# Substitutions in a minibinder against single-stranded DNA-binding protein

The target is single-stranded DNA-binding protein from Pseudomonadota.

Target sequence: MAGVNKVTILGNLGSDPDIRAMPNGDLTATVSVATSRQWKDQTTGETKELVEWHRIAFFRRLAEIVEQYLHKGSKIYVEGYLRTRKWTDDNGIDRWTTEIIGEELQMLDSKPKDGHAANKSSKKSTTQQPEVDDDIPF

Starting binder sequence: SDERYEEAAFIYVDAGFMYSILAKDEDAEEELKIYRKLEKYLLKVLSGKGTEEDFKKLQEYDTKLLRAFSRLMERKAKEAQ

Here is the predicted structure of the unmutated complex.
């Protein structure tokens, strides 16, 4: 009686990844990814937008890719699965925390940046892009 | 595979996320104390040296951190209204 537990997310990172190493040396990474849905309000004709934030965890090889290549604003495609933890709060109410575990990752930026060697001679400030307040944490 | 190791790895990632928020909050000292105790047991279990008792303590402090973090986030949400 196998089922399917699959999540697919395509969106942009809202902040730089949170990178941590476990005591055995295995790397972990957590990203916060924004997705949006747009439609027209039938009453006003205005475009409406609903933004959803997704926290995705990566382990080992995928976490290394996240550390090396991803940053705030990166566009990614992820396949993964849901994992749920049950806990009881101070009032005795059962709560469930559901998280997304990444299993596949694709970088969707129009041109990958391979400039791992950030040399001192590259002190040019980047052209300002108004990277506005998209810092919904988590 | 070791189900305890897998659970500890997921808890480690989740606790790290909570820590990144707590470390920036000047009012989160109590929550950080809970995190440090949880981290102690996480290190034992994830290094492969944790006992059954260590894992039970890990689960206990995981729940304590979730409770403390949840209360802090609820208070901040009310203050933002």
């Amino acid at each position: 009686m196998a089922g399917v537990n699959k999540v697919t997310i395509l969106g942009n990172l809202g902040s730089d990844p949170d990178i941590r190493a476990m005591p055995n040396g295995d790397l972990t990474a957590t990203v916060s990814v924004a997705t949006s849905r747009q439609w027209k309000d039938q009453t006003t004709g205005e475009t409406k937008e609903l933004v959803e934030w997704h926290r995705i965890a990566f382990f080992r090889r995928l976490a290394e890719i996240v550390e090396q290549y991803l940053h705030k604003g990166s566009k990614i495609y992820v396949e993964g699965y849901l994992r749920t933890r049950k806990w009881t709060d101070d009032n005795g109410i059962d709560r469930w925390t559901t998280e997304i575990i990444g299993e596949e990752l694709q970088m969707l930026d129009s041109k990958p940046k391979d400039g791992h060697a950030a040399n001192k001679s590259s002190k040019k400030s980047t052209t300002q892009q108004p990277e506005v307040d998209d810092d919904i944490p988590f | 595979s070791d189900e305890r190791y897998e659970e500890a790895a997921f808890i480690y990632v989740d606790a790290g996320f909570m820590y990144s928020i707590l470390a920036k909050d000047e009012d989160a000292e109590e929550e950080l104390k809970i995190y440090r105790k949880l981290e102690k047991y996480l290190l034992k279990v994830l290094s492969g040296k944790g006992t059954e008792e260590d894992f039970k303590k890990l689960q206990e402090y995981d729940t304590k951190l979730l409770r403390a973090f949840s209360r802090l986030m609820e208070r901040k949400a009310k203050e933002a209204q």

All structures and binding outcomes here are computed predictions, not measurements.

1. Problem: Binder Tyr35 grazes target Arg20, and binder Ser70 grazes target Trp87. Does Tyr35Glu with Ser70Ala gain or lose affinity? Solution: It loses predicted affinity, so the starting design remains the incumbent, the best so far and the basis of the next mutant. Ala70 still grazes Trp87, but Glu35 makes no steady contact, despite a charge that could suit Arg20. Either substitution could be responsible.

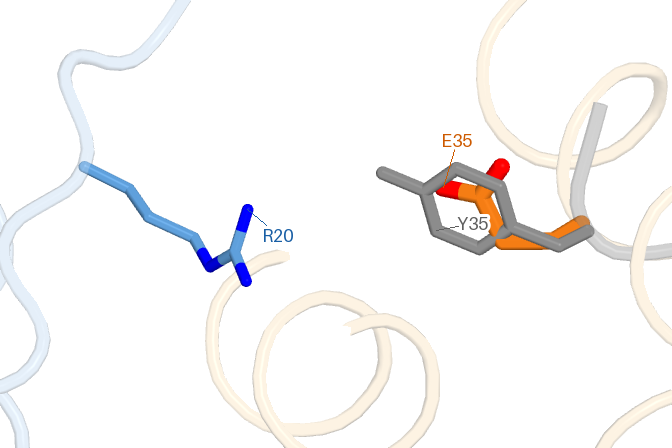
Tyr35Glu near target Arg20, with the old side chain gray, the new one orange and target residues blue. Throughout, dashed lines are the polar contacts of just the one model drawn; the description keeps to bonds found in a majority of the models.

2. Problem: Val13, in binder helix 1, rests against target Thr28 and Phe59. Could you say whether Val13Ala is favourable? Solution: Yes, it is predicted to be, and it is carried forward. Ala13 keeps the Phe59 contact, and its backbone hydrogen-bonds to target Thr30, which binder Phe17 now also touches. A smaller side chain probably lets the helix settle closer to the target's strands.

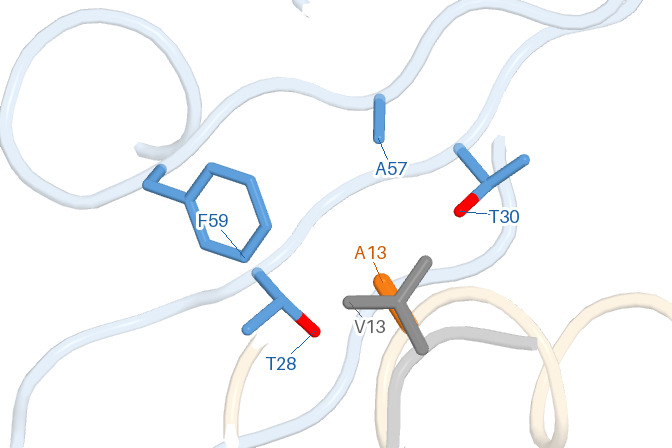
Val13Ala with target Thr28, Thr30, Ala57 and Phe59.

3. Problem: Leu46, in binder helix 2, contacts target Met22 and Pro23, while Arg71, in helix 3, forms a salt bridge with target Asp90. Leu46Val with Arg71Gln: good idea or bad? Solution: Bad; predicted binding drops sharply, and the incumbent stays. No reliable pose emerges, so new contacts cannot be read. Valine may be too short to fill leucine's place, and glutamine lacks arginine's charge.

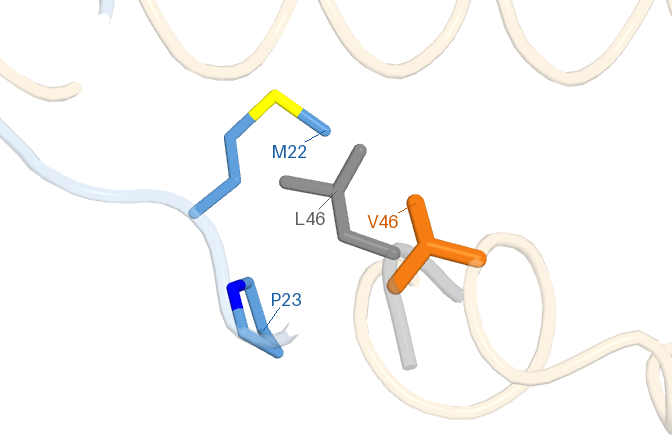
Leu46Val with target Met22 and Pro23.

4. Problem: Binder Glu6 has no steady partner, Phe10 lies against target Phe59, Arg83 and Ile101, and binder Tyr12 against target Arg20 and Met22. Is the Glu6Leu, Phe10Leu and Tyr12Asp mutant worse than the incumbent? Solution: Yes, it is predicted to be far worse, and its placement is uncertain. Removing two aromatic rings plausibly strips helix 1 of much of its packing surface.

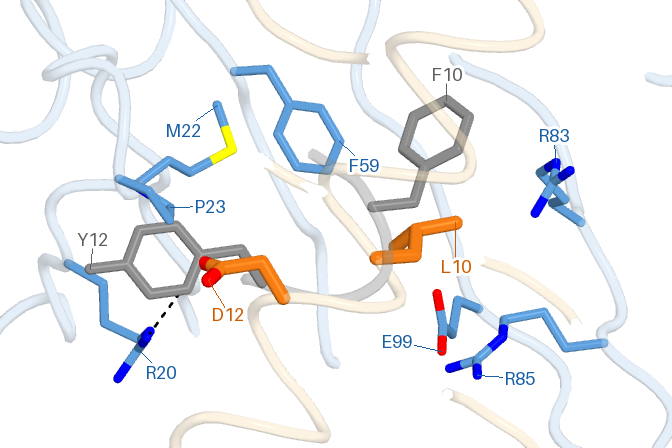
Phe10Leu and Tyr12Asp with target Arg20, Met22, Phe59 and Arg83.

5. Problem: Binder Glu39 brushes target Arg20, while binder Leu66 and Arg71 engage target Trp87 and Asp90, respectively. Does combining Glu39Asp, Leu66Arg and Arg71Leu gain or lose affinity? Solution: It loses much predicted affinity and is discarded. There is no trustworthy pose, but replacing the hydrophobic leucine beside Trp87 with a charged residue is one possible cause.

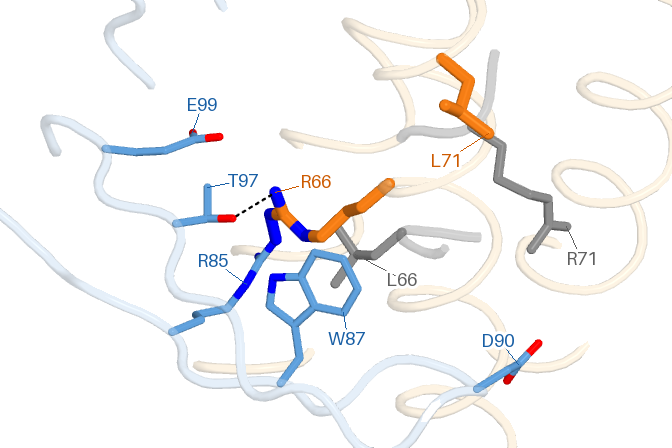
Leu66Arg and Arg71Leu with target Arg85, Trp87 and Asp90.

6. Problem: Binder Ala9 skims target Met22, Thr28 and Phe59; binder Leu46 covers target Met22 and Pro23, and binder Leu66 meets target Trp87. Would Ala9Phe, Leu46Ile and Leu66Asp together be favourable? Solution: No, the prediction is strongly unfavourable, and the incumbent stays. The pose is unresolved. Phenylalanine may crowd the interface, and aspartate is a poor partner for a tryptophan ring, though neither effect is isolated.

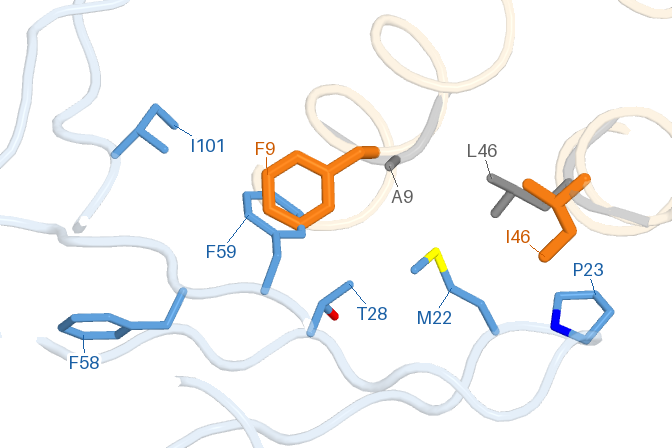
Leu46Ile and Ala9Phe, laid onto the earlier design's pose, with target Met22, Pro23, Thr28 and Phe59.

7. Problem: Binder Ala13 meets target Thr30 and Phe59, and binder Asp14 forms salt bridges with target Arg55 and Arg85. Ala13His with Asp14Glu: good idea or bad? Solution: Bad; modelled binding falls steeply, and both are dropped. No dependable complex appears. Histidine probably needs more room than position 13 offers, while the longer glutamate may misplace the charge.

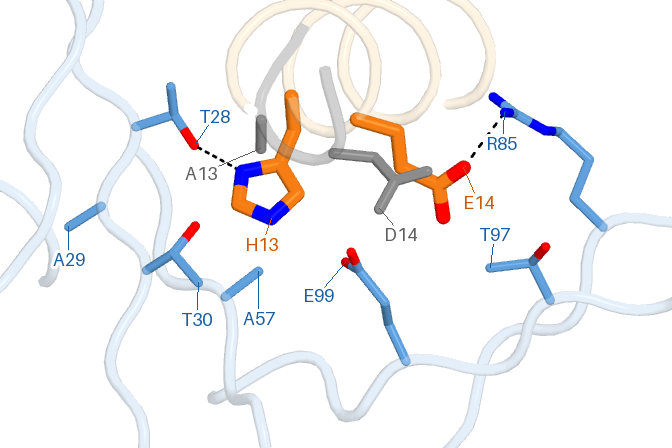
Ala13His and Asp14Glu with target Thr28, Thr30, Arg85 and Glu99.

8. Problem: Phe17, in binder helix 1, leans on target Thr30 and Arg55. Is Phe17Trp worse at binding than the incumbent? Solution: No, it is predicted to be better and takes over. Trp17 keeps both contacts and reaches target Ser32, while binder Tyr12 regains a hydrogen bond to the backbone of target Ala21. The larger ring seems to cover more of the strand surface.

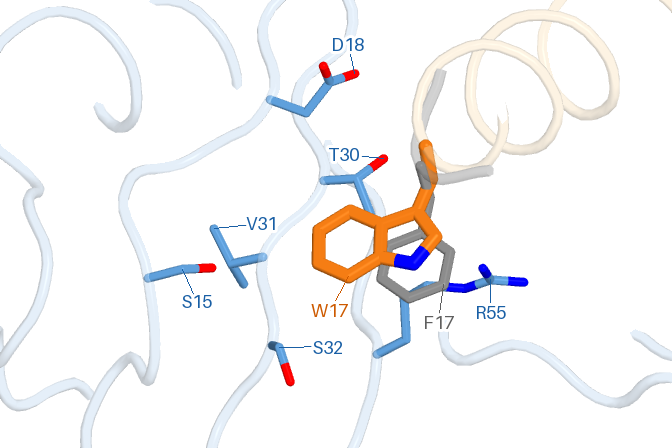
Phe17Trp with target Thr30, Val31, Ser32 and Arg55.

9. Problem: Binder Glu7 grazes target Arg83, and binder Tyr19 rests on target Arg20. Binder Arg67 lies along target Trp87, Asp89 and Asp90 and hydrogen-bonds to the Thr88 backbone. Do Glu7Gln, Tyr19Arg and Arg67Lys together gain or lose affinity? Solution: Neither; predicted affinity is roughly conserved, and the incumbent stays. Lys67 trades the hydrogen bond for a salt bridge with Asp90, and Gln7 has no steady contact. Arg19 puts like charge beside Arg20, which gains a salt bridge with binder Glu39. Gains and losses may cancel.

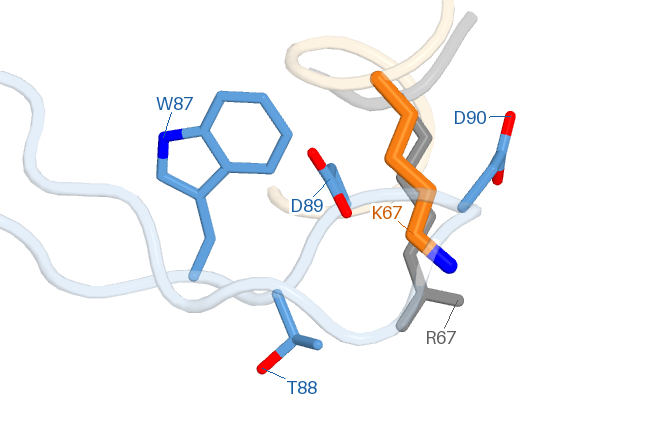
Arg67Lys with target Trp87, Thr88, Asp89 and Asp90.

10. Problem: Binder Ser1 has no steady partner, Ala13 fits against target Thr28 and Phe59, and binder Trp17 spans target Thr30, Ser32 and Arg55. Could Ser1Asp, Ala13Phe and Trp17Phe together be favourable? Solution: No, they are predicted to be very unfavourable and are not kept. The binder finds no convincing position. Since Phe17 is tolerated in earlier designs, bulk at position 13 is the likeliest main cause.

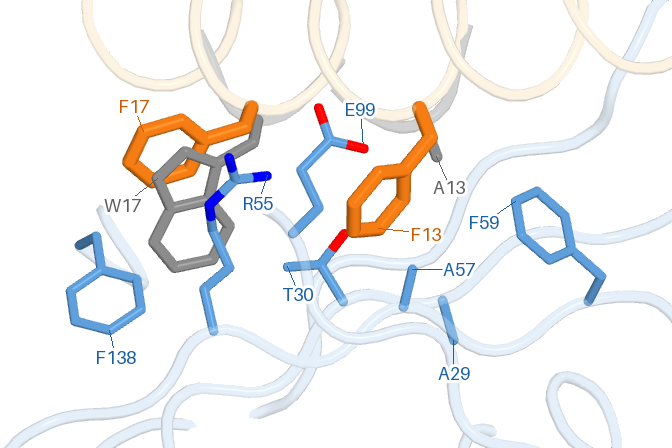
Ala13Phe and Trp17Phe with target Thr30, Arg55, Ala57 and Phe59.

11. Problem: Binder Ile11 just reaches target Arg85, and binder Leu46 covers target Met22 and Pro23. Ile11Leu with Leu46Gln: good idea or bad? Solution: Bad; predicted binding drops a long way, and the incumbent stands. Leu11 now packs against Arg85, but Gln46 loses Pro23. A polar amide probably suits this hydrophobic patch poorly, and new contacts elsewhere do not compensate.

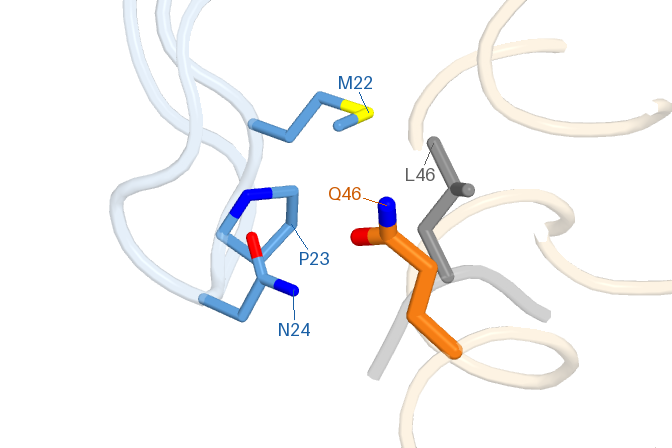
Leu46Gln with target Met22, Pro23 and Asn24.

12. Problem: Binder Glu7 skims target Arg83, binder Ser20 skims target Asp18 and Arg20, and Asp62, in helix 3, forms a salt bridge with target Arg85. Is the Glu7Lys, Ser20Ala and Asp62Asn mutant worse than the incumbent? Solution: Yes, its computed binding is far worse. Lys7 and Ala20 retain the light contacts, but Asn62 loses the salt bridge. Making the binder more positive near target arginines is probably costly.

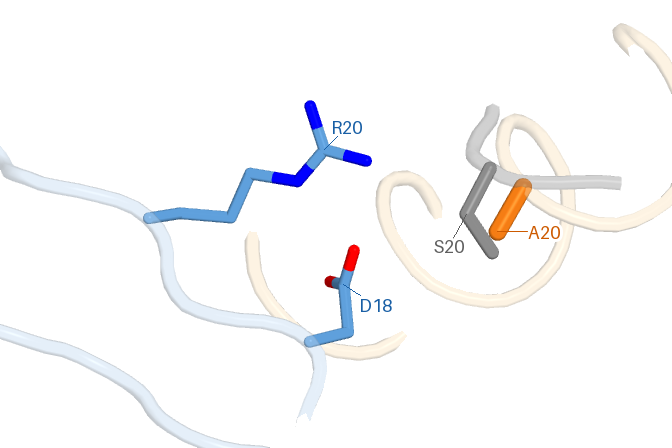
Ser20Ala with target Asp18 and Arg20.

13. Problem: Binder Tyr5 hydrogen-bonds to target Asn24, binder Phe10 contacts target Phe59, Arg83 and Ile101, and binder Phe69 has no steady partner. Would you call Tyr5Phe, Phe10Tyr and Phe69Tyr favourable together? Solution: Yes, predicted binding improves, and all three are carried forward. Tyr10 preserves the packing and adds a hydrogen bond to target Tyr81. That bond is a plausible but unisolated cause, as Phe5 loses its hydrogen bond and Tyr69 gains no contact.

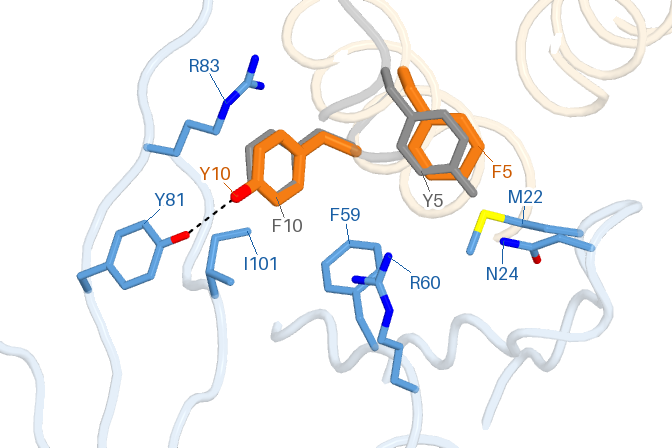
Phe10Tyr and Tyr5Phe with target Asn24, Phe59, Tyr81, Arg83 and Ile101.

14. Problem: Binder Phe5 brushes target Met22, Asn24 and Arg60, and the backbone of binder Gly16 hydrogen-bonds to target Arg20. Does Phe5Asn with Gly16Ser gain or lose affinity? Solution: It loses heavily in predicted affinity and is set aside. No pose is reliable enough to show why, though even serine's small side chain might obstruct Arg20's approach to the backbone.

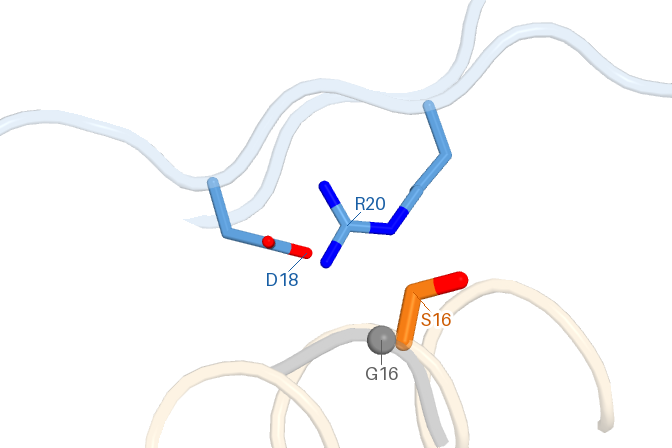
Gly16Ser with target Asp18 and Arg20.

15. Problem: Binder Tyr19 rests on target Arg20, and Ser70, in helix 3, on target Trp87. Tyr19Gln with Ser70His: good idea or bad? Solution: Good; predicted affinity rises, and this mutant becomes the incumbent. Gln19 and binder Tyr35 now hydrogen-bond to Arg20, while His70 keeps Trp87 and hydrogen-bonds to target Arg95. Uncharged hydrogen-bond acceptors appear to suit these arginines, although the two contributions cannot be separated.

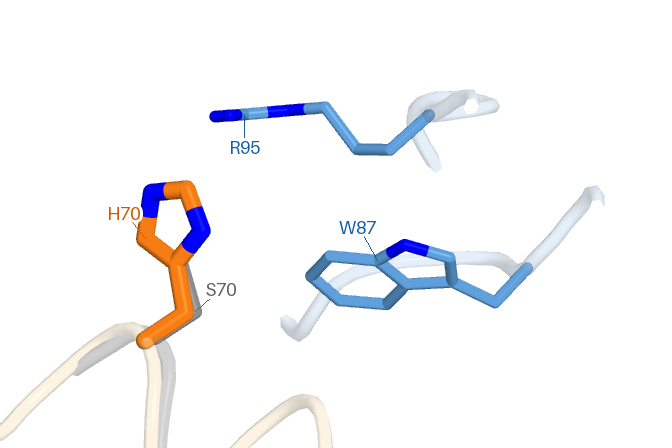
Ser70His with target Trp87 and Arg95.

16. Problem: Binder Phe5 lightly touches target Met22, Asn24 and Arg60, while binder Leu66 and Arg71 engage target Trp87 and Asp90. Is the Phe5Trp, Leu66Phe and Arg71Met mutant worse than the incumbent? Solution: Yes, it is predicted to be worse. Trp5 packs against Met22, Phe66 against target Arg85, Trp87 and Thr97, and Met71 against target Trp87, Asp89 and Asp90, without the salt bridge. Packing broadens, so the contacts do not clearly explain the decline.

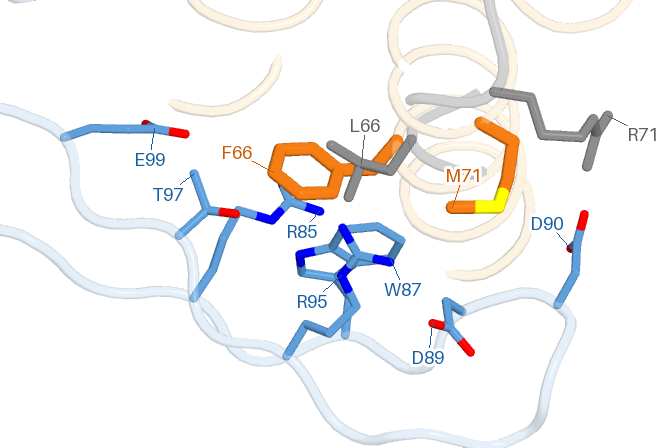
Leu66Phe and Arg71Met with target Arg85, Trp87, Asp89, Asp90 and Thr97.

17. Problem: Binder Ala13 meets target Thr28, Thr30 and Phe59, and binder Asp14 bridges target Arg55 and Arg85 near the like-charged Glu99. Does Ala13Ile with Asp14Leu gain or lose affinity? Solution: It loses a great deal of predicted affinity and is discarded. Ile13 reaches target Ala57 but gives up the backbone hydrogen bond to Thr30. Leu14 contacts Glu99 and forfeits both salt bridges. These losses probably outweigh any relief from charge repulsion.

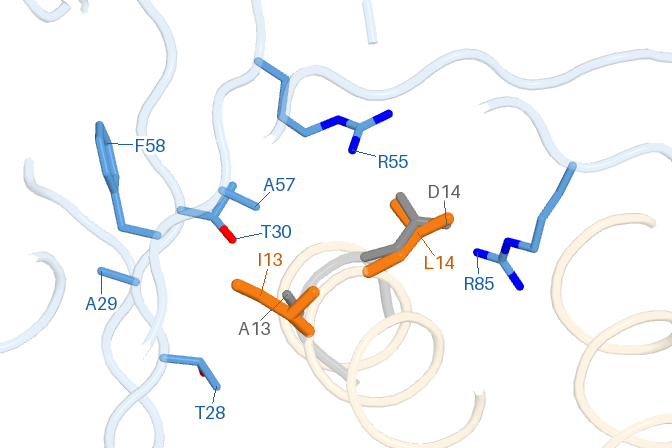
Ala13Ile and Asp14Leu with target Thr28, Thr30, Arg55, Ala57 and Arg85.

18. Problem: Binder Arg71 forms a salt bridge with Asp90, in a target loop. Could you say whether Arg71Gly is favourable? Solution: It is predicted to be about neutral, and the incumbent stays. Gly71 has no steady contact, while binder Trp17 picks up target Phe138. The bridge appears dispensable, suggesting that earlier mutants altering Arg71 suffer mainly from their other substitutions.

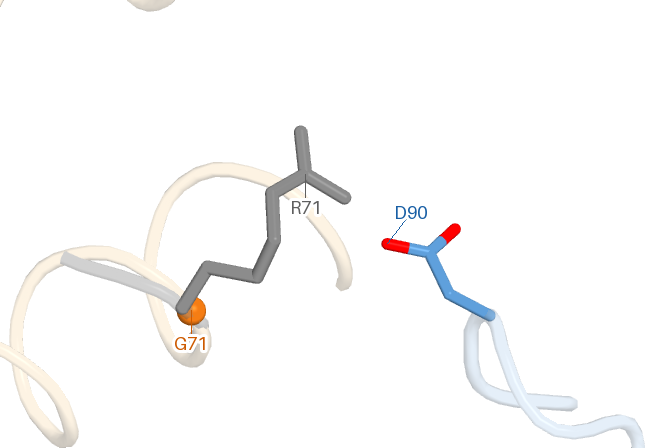
Arg71Gly with target Asp90.

The best design is mutant 15, which carries Tyr5Phe, Phe10Tyr, Val13Ala, Phe17Trp, Tyr19Gln, Phe69Tyr and Ser70His. Its interface is confidently modelled, and its predicted binding is far better than the starting design's.

Final sequence: SDERFEEAAYIYADAGWMQSILAKDEDAEEELKIYRKLEKYLLKVLSGKGTEEDFKKLQEYDTKLLRAYHRLMERKAKEAQ

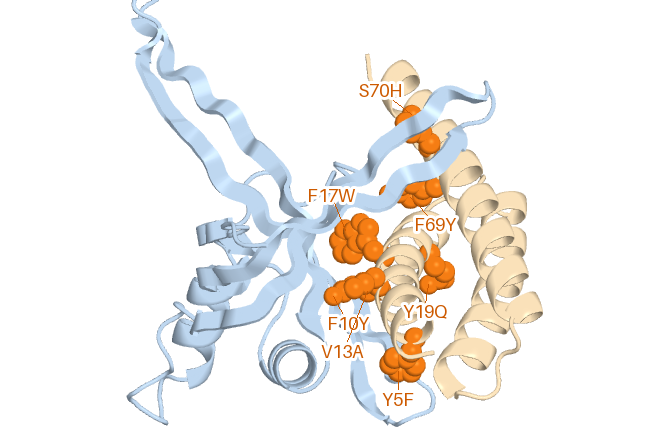
The final complex, with the target pale blue, the binder pale orange and side chains that differ from the start as orange spheres.

The predictions favour a binder whose helix 1 lies close against the target's strands, with a small alanine at position 13 and a broad tryptophan at 17, the two individually supported gains. They also favour aromatic rings at 10 and 12, with Tyr10 bonding to target Tyr81, and probably glycine at 16. Target arginines are best met by acids or hydrogen-bond acceptors: binder Asp14 and Asp62 around target Arg55 and Arg85, binder Gln19 and Tyr35 at target Arg20, and binder His70 at target Arg95. On the flanks, binder Leu46 covers target Met22 and Pro23, and binder Leu66 and Arg67 cover target Trp87.

The predictions disfavour bulk at binder position 13, loss of the aspartates at 14 and 62, and replacement of the leucines at 46 and 66, although these warnings come mostly from mutants with several substitutions.